# A three-helix minibinder against a dinoflagellate lipid-recognition protein

A histidine sits among threonines in a loop of the target, an MD-2-related lipid-recognition domain-containing protein from Dinophyceae. On one side of this loop lie several aromatic residues, and on the other a helix near the end of the chain. An 87-residue minibinder spans all three regions. Every structure here is computed, and every effect on binding is a prediction rather than a measurement.

The target sequence: MPGAFGLILWVSALAAHASAHEAVKLSWQDCGLLADEKGIELLDYTHEPDPIVLGEPYVITRRFRSLLDRPIQNLTETFQSYNRTAPATWTPTFAGGPFSRCGREQYQTRCPLQPKEEFACHEHHPATHVTGAGTHRAVEHYFADGTFVGCAVVVYQYTAPDPILTLL

The starting binder: MTKAEKLYKALKKIYDNGEYKKVDAKASAVIYAIKDELTPEQYSKLQKAMGQFLPLWYDDPNSDEGYKKIAKDFLDTFKEILKENKK

Predicted starting complex, target first:
Amino acid sequence: MPGAFGLILWVSALAAHASAHEAVKLSWQDCGLLADEKGIELLDYTHEPDPIVLGEPYVITRRFRSLLDRPIQNLTETFQSYNRTAPATWTPTFAGGPFSRCGREQYQTRCPLQPKEEFACHEHHPATHVTGAGTHRAVEHYFADGTFVGCAVVVYQYTAPDPILTLL
Amino acid sequence: MTKAEKLYKALKKIYDNGEYKKVDAKASAVIYAIKDELTPEQYSKLQKAMGQFLPLWYDDPNSDEGYKKIAKDFLDTFKEILKENKK
């Protein structure tokens, strides 16, 4: 009876696909299936820096595509943010809006938005207004001329700065 | 001198130099850094005072007078807390 097998090839368990910086990157999801009419598609969502550092400026960039056959004359947003205060607990922190994304220098969005156009919304935040390091969440609702057309959920990190006395 | 006293003096110097937006920029990190020196009530007061910068940023982000007023109110609150802690 044949039946001797040599022992299996040794495989290095190298985790080559992750670093400490990539492990803290934000995650985002297009939640637009909740909209009355899915009229915009979320293509990308970034923070710079990621994680956001308490006491330092940061930039949010969102990239969208209009799915509408008509122009959007005014794109507005509402949001609710949360702090993770326990493993299964999200505590509300801030709510805002409706805010127009059109014609405001800090947002850098030019309206009207053309049918099928890809566009970006930039937010240049000079300050952080939360004091908790750790995990945060935002839910963002987008309205094309008053119709609910898009949704983004983002989970992201705030981190403590290096020793604060040296920052000042 | 406590950490809170050092950070108050540093922010006050920034304010006195006319850099009101920088007081906003650093407030959250300062509150985080001194949280262990604060009662829950004191922490809430500072967070609320800092929170007034957010609507200003949405409504009128270039208002020097607005940033000056809110930064002063924040620093006055901070100074009041330091006085309470010396007792």
């Amino acid at each position: 009876m044949p039946g001797a097998f040599g022992l299996i090839l040794w495989v290095s368990a190298l985790a080559a696909h992750a670093s400490a910086h990539e492990a803290v990157k934000l995650s985002w999801q297009d939640c637009g299936l909740l909209a009355d009419e899915k009229g915009i598609e979320l293509l990308d969502y970034t923070h710079e820096p990621d994680p956001i550092v308490l006491g330092e400026p940061y930039v949010i960039t969102r990239r969208f595509r209009s799915l509408l056959d008509r122009p959007i004359q005014n794109l507005t947003e509402t949001f609710q943010s949360y702090n993770r205060t326990a493993p299964a607990t999200w505590t509300p922190t801030f709510a805002g809006g409706p805010f127009s994304r059109c014609g405001r220098e800090q947002y850098q969005t030019r309206c009207p938005l053309q049918p099928k156009e890809e566009f970006a919304c930039h937010e240049h935040h000079p300050a952080t207004h939360v004091t908790g390091a750790g995990t945060h969440r935002a839910v963002e609702h987008y309205f094309a001329d008053g119709t609910f057309v898009g949704c983004a959920v983002v989970v992201y990190q705030y981190t403590a700065p290096d020793p604060i006395l040296t920052l000042l | 001198m406590t950490k809170a006293e050092k950070l108050y003096k540093a922010l006050k110097k920034i304010y006195d130099n006319g850099e009101y937006k920088k007081v906003d920029a650093k407030a959250s990190a300062v509150i985080y850094a001194i949280k262990d020196e604060l009662t829950p009530e004191q922490y809430s007061k500072l967070q609320k005072a800092m929170g007034q910068f957010l609507p200003l940023w949405y409504d009128d982000p270039n208002s020097d007078e607005g940033y000056k007023k809110i930064a002063k109110d924040f620093l006055d609150t901070f100074k009041e807390i330091l006085k309470e802690n010396k007792k």

Each variant is compared with the baseline, the best design up to that point, which is initially the starting binder. Mutations always refer to the binder.

## Around the histidine loop

What does Q47H do in the binder's third helix? The variant is expected to be a weaker binder. Gln47 rests against target Thr131 and hydrogen-bonds to it, whereas histidine only grazes that residue and its neighbours. The shorter, stiffer side chain probably cannot place a polar atom where glutamine does.

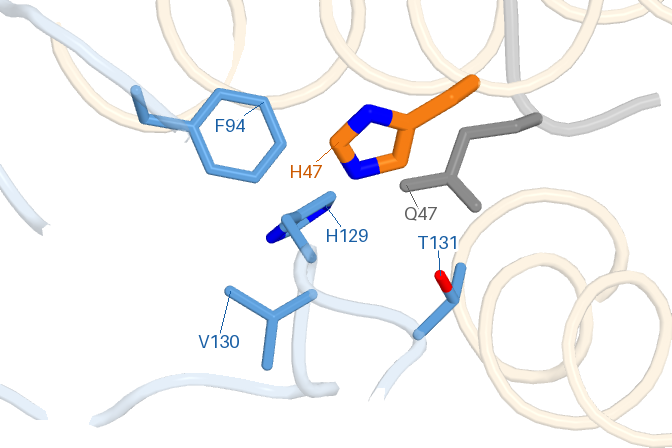
Q47H beside target Phe94, His129, Val130 and Thr131, with the old side chain gray, the new one orange and the target's residues blue. Throughout, dashed lines are the polar contacts of just the one model drawn; the text counts only contacts that most of the models share.

How does D24N fare in the second helix? It is expected to bind more weakly. Asp24 hydrogen-bonds to target His129, and with asparagine the complex cannot be modelled with confidence. The two side chains are nearly the same size, which suggests that the histidine prefers a charged carboxylate to a neutral amide.

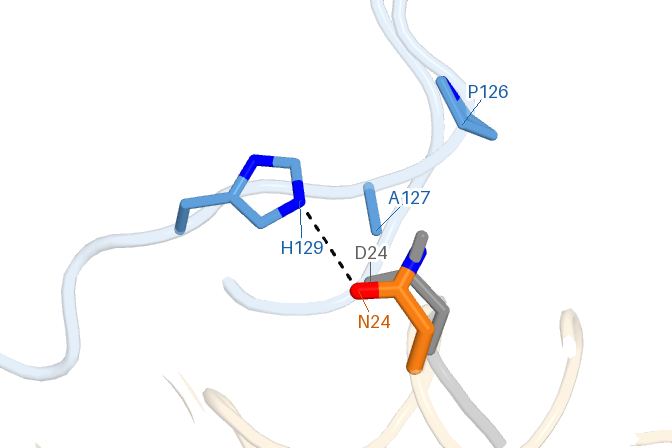
D24N near target Pro126, Ala127 and His129.

What happens one turn along, with S28A? The prediction is a weaker binder. Ser28 hydrogen-bonds to the target's Thr128 side chain and to the backbone of Gly55 and Thr128. Alanine still touches Thr128 but forms none of these bonds, so the hydroxyl appears to be what matters.

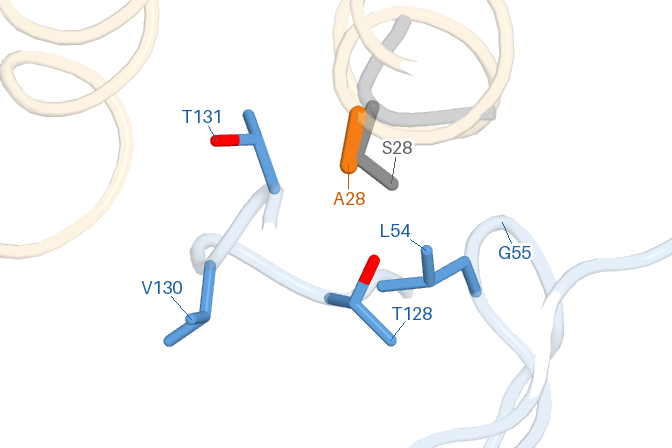
S28A among target Leu54, Gly55, Thr128, Val130 and Thr131.

## The third helix and the aromatic patch

What comes of G51L? This variant is expected to be a stronger binder, and it becomes the baseline. Gly51 has no lasting contact with the target, while leucine lies against target Phe94 and His129. It plausibly fills an empty space with nonpolar surface, and leucine also suits a helix better than glycine does.

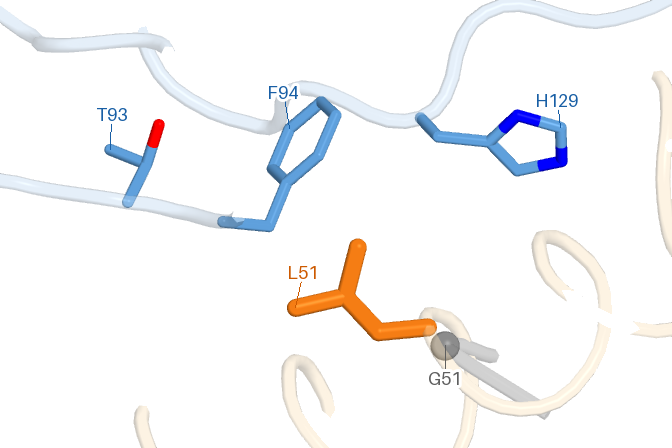
G51L beside target Thr93, Phe94 and His129.

And what of L54K, a turn further on? A much weaker binder is expected. The binder's Leu54 leans on target His129, and the lysine variant has no dependable modelled placement. A likely reason is the cost of taking a charge out of water and setting it among aromatic rings.

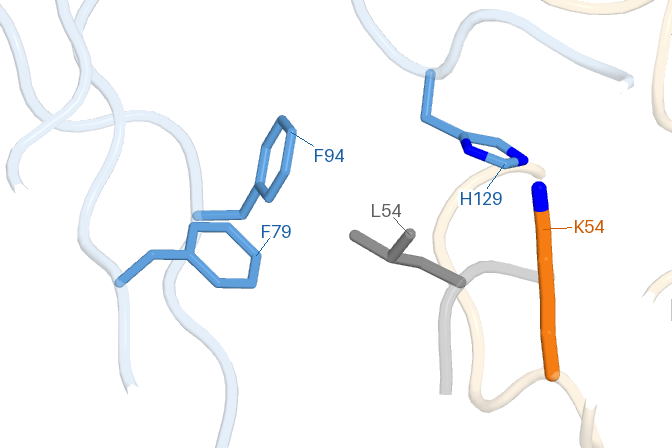
L54K laid onto the earlier design's pose, with target Phe79, Phe94 and His129.

What follows from W57Y? Predicted binding is essentially unchanged, so the baseline keeps tryptophan. Both rings lie against target Gln106, His125 and Pro126, and both residues make a backbone hydrogen bond to Gln106. Tyrosine gives up contact with target Glu123 but hydrogen-bonds to His125 and the His124 backbone, while binder Asp59 gains a salt bridge to target Arg104. The gains seem to offset the smaller ring.

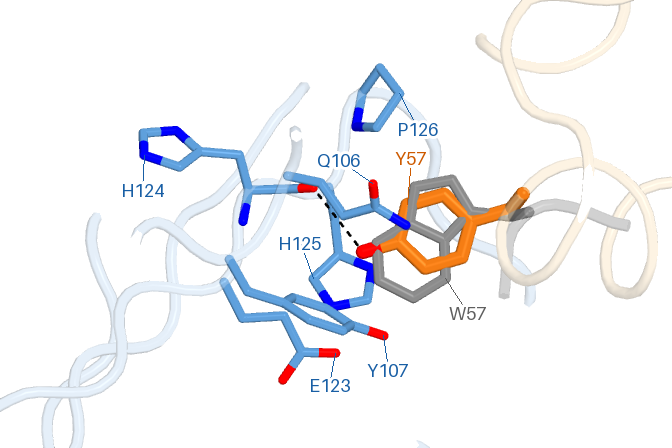
W57Y with target Gln106, Tyr107, Glu123, His124, His125 and Pro126.

## The flanks of the loop

Back in the second helix, what does D24P do? It is expected to be a far weaker binder. Proline loses the hydrogen bond to target His129 and only brushes Ala127. Binder Ser28 also loses its bond to the target's Thr128 backbone, and binder Ile31 and Tyr32 come away from target Thr131. Like asparagine, proline lacks the carboxylate, and its rigid ring may also disturb the helix.

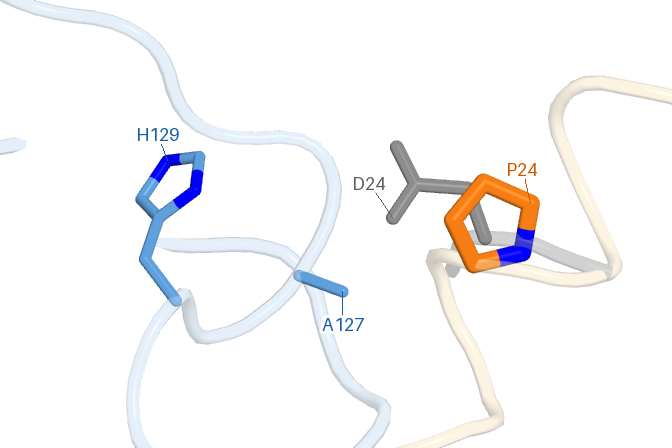
D24P near target Ala127 and His129.

How does Y43E turn out in the third helix? The result is expected to be a stronger binder and is carried forward. Tyr43 both touches and hydrogen-bonds to target Thr131, which glutamate hardly reaches in this model. Binder Gln47 and Met50 also lose interactions with Thr131, but binder Lys35 gains a hydrogen bond to its backbone and Leu7 meets target Ile164. Removing the bulky ring may let the loop settle differently, though these mixed changes do not clearly explain the gain.

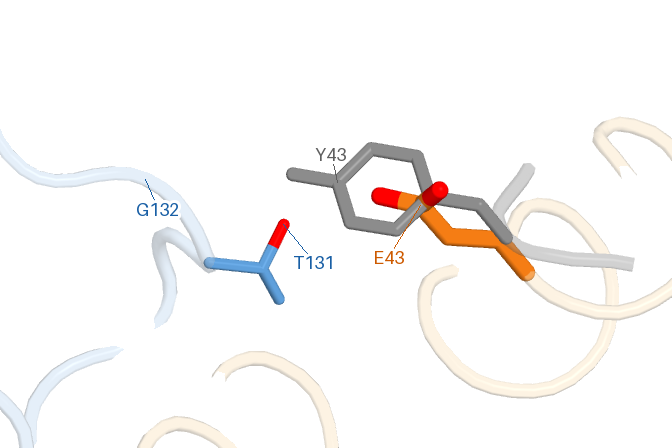
Y43E beside target Thr131 and Gly132.

## The first helix and the far end of the third

What is the effect of K9N in the first helix? Binding is expected to be weaker. Neither side chain keeps a contact with the target. Elsewhere, binder Leu51 gains contact with target His129 and binder Tyr32 loses target Gly132, which explains little. Asparagine's poor fit to helices is one possible cause.

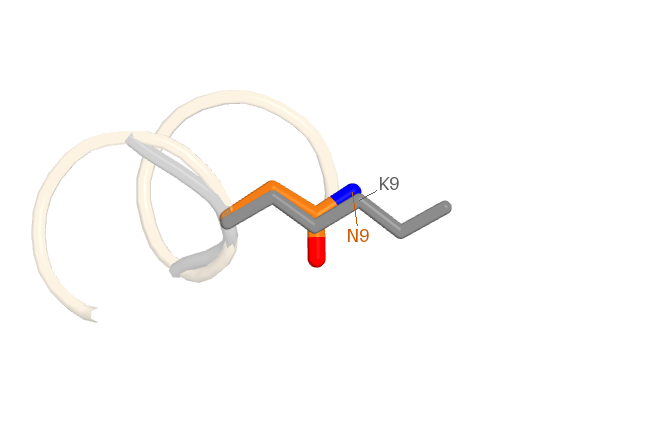
K9N, with no target residue close enough to be drawn.

In the third helix, what about Y58I? This is expected to be a much weaker binder. Tyr58 nestles among target Phe79, Phe99 and Tyr107 and makes backbone hydrogen bonds to Arg104 and Gln106. With isoleucine, the prediction settles on no convincing complex. A short, branched side chain presumably cannot replace a broad ring here, hydrophobic though it is.

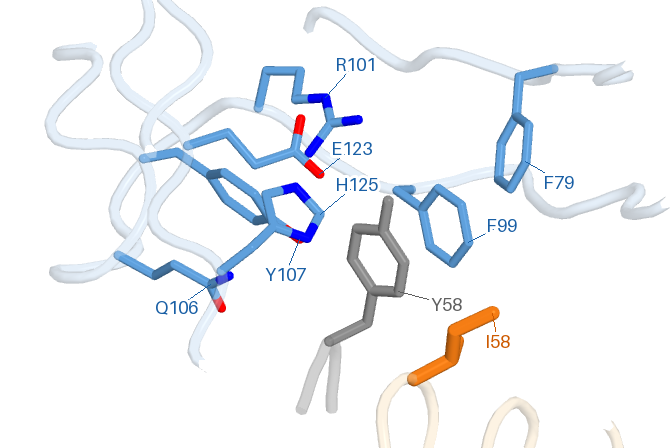
Y58I among target Phe79, Phe99, Gln106, Tyr107, Glu123 and His125.

What does A10I bring to the first helix? It makes for a weaker predicted binder. Isoleucine touches target Leu168 just as alanine does, with no new partner. Meanwhile binder Tyr32 loses target Thr131 and Gly132, and binder Leu54 loses target Phe94. The added bulk may nudge the helices out of position.

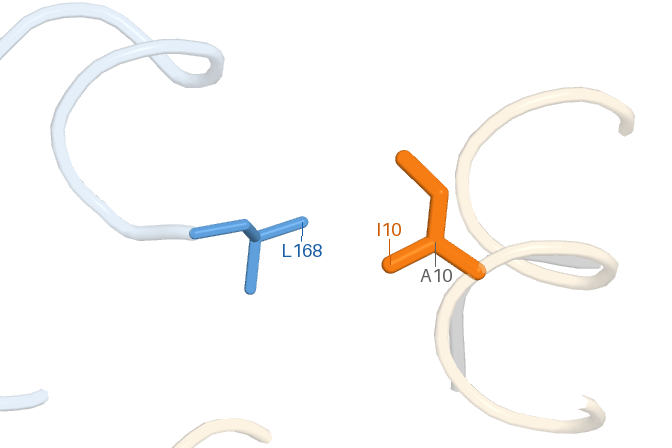
A10I beside target Leu168.

## Facing Thr131 and Phe94

What happens with I31K in the second helix? A far weaker binder is expected. Ile31 sits against target Thr131, and the lysine variant cannot be placed reliably on the target. Threonine offers a methyl group as well as a hydroxyl, and a compact nonpolar neighbour probably suits it better than a long, charged one.

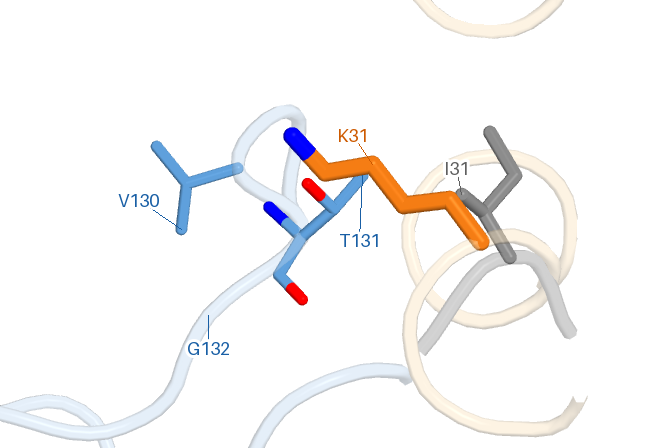
I31K laid onto the earlier design's pose, with target Val130, Thr131 and Gly132.

How does P55K fare in the third helix? It is expected to be a stronger binder and becomes the new baseline. Pro55 has no consistent target contact, and lysine only skims target Phe94. Binder Ser28 moves its backbone-directed hydrogen bond from target Thr128 to Val130, which binder Met50 now also touches. The benefit may come from removing a proline from the helix more than from any contact lysine makes.

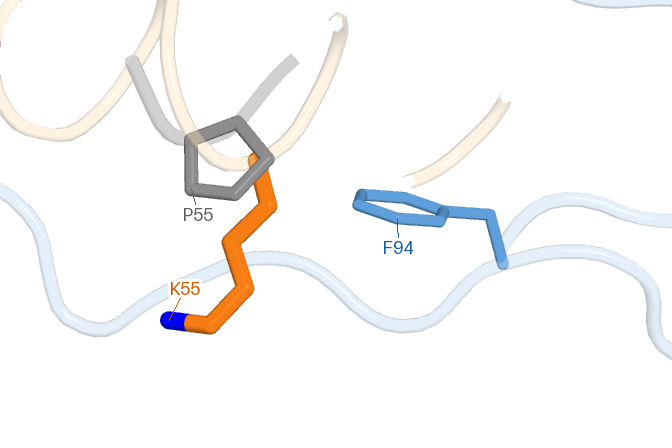
P55K near target Phe94.

What results from K35L in the second helix? The variant is expected to be a weaker binder. Lys35 lies along target Thr131 and hydrogen-bonds to its backbone, while leucine has no polar tip and scarcely meets it. Binder Glu43 and Gln47 pick up interactions with Thr131, apparently without making up the loss, and Ser28 shifts back from target Val130 to Thr128.

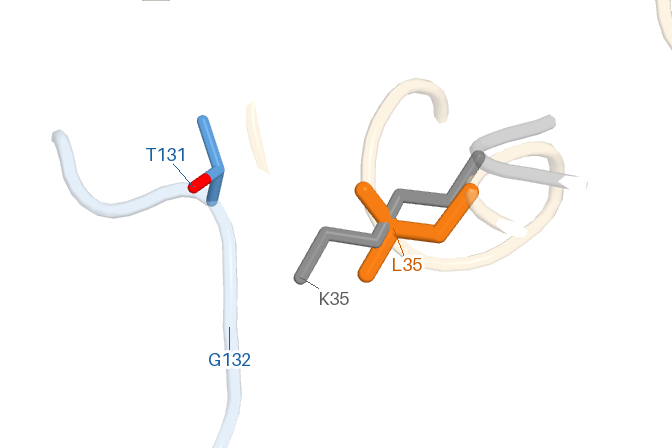
K35L beside target Thr131 and Gly132.

## Toward the target's terminal helix

What does K26Y do in the second helix? It is expected to be a much weaker binder. Lys26 touches target Leu167 and hydrogen-bonds to the backbone of Thr166. Tyrosine keeps the first contact but loses the bond, and binder Ser28 again shifts to target Thr128, while binder Lys55 gains contact with target Phe94. A flexible amine probably serves the exposed backbone at this helix end better than a stiff ring.

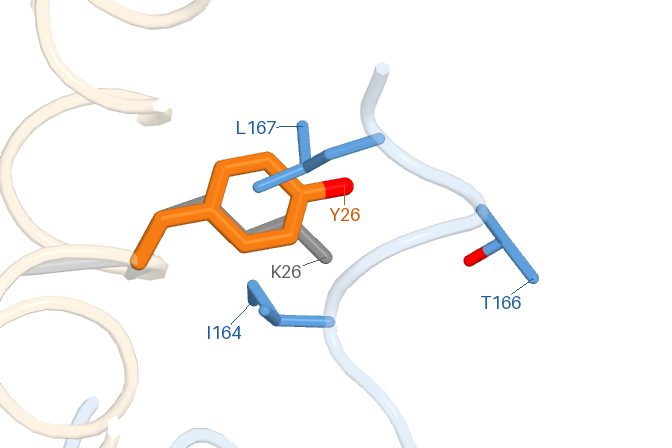
K26Y with target Ile164, Thr166 and Leu167.

And one turn earlier, how does K22M fare? A weaker binder is expected. Neither lysine nor methionine holds a contact with the target, and only binder Ser28 changes partners, from the target's Val130 backbone to that of Thr128. The contacts leave this result largely unexplained.

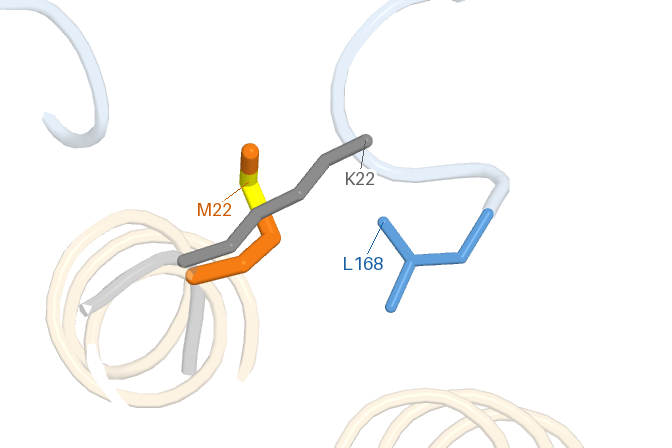
K22M near target Leu168.

## The whole interface

The best design carries Y43E+G51L+P55K and is expected to be a much stronger binder than the starting one. Its interface is predicted with confidence, and in this model Glu43 does hydrogen-bond to target Thr131.

Its sequence: MTKAEKLYKALKKIYDNGEYKKVDAKASAVIYAIKDELTPEQESKLQKAMLQFLKLWYDDPNSDEGYKKIAKDFLDTFKEILKENKK

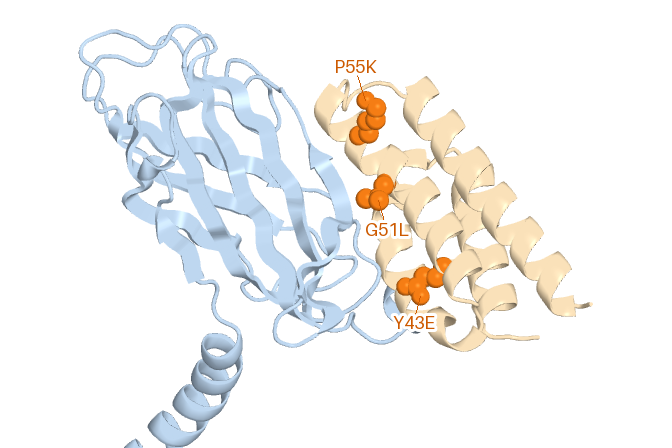
The whole final complex, with the target pale blue, the binder pale orange and the side chains that differ from the start as orange spheres.

Along the target's loop from Thr128 to Thr131, the predictions favor specific polar partners: a carboxylate at binder position 24, a hydroxyl at 28, lysine at 35 and glutamine at 47. Beside them they favor nonpolar Ile31, and glutamate over tyrosine at 43.

Toward the target's Phe94 and His129, they favor leucines at binder positions 51 and 54. Further along they favor aromatic rings, with either tryptophan or tyrosine at 57 and tyrosine at 58 among the target's own rings. At the target's terminal helix, lysine is preferred at binder position 26 and alanine at 10.

The predictions argue against lysine at binder positions 31 and 54, proline at 24 or 55, and added bulk that costs a hydrogen bond. They also favor keeping binder Lys9 and Lys22, although neither has a lasting contact with the target.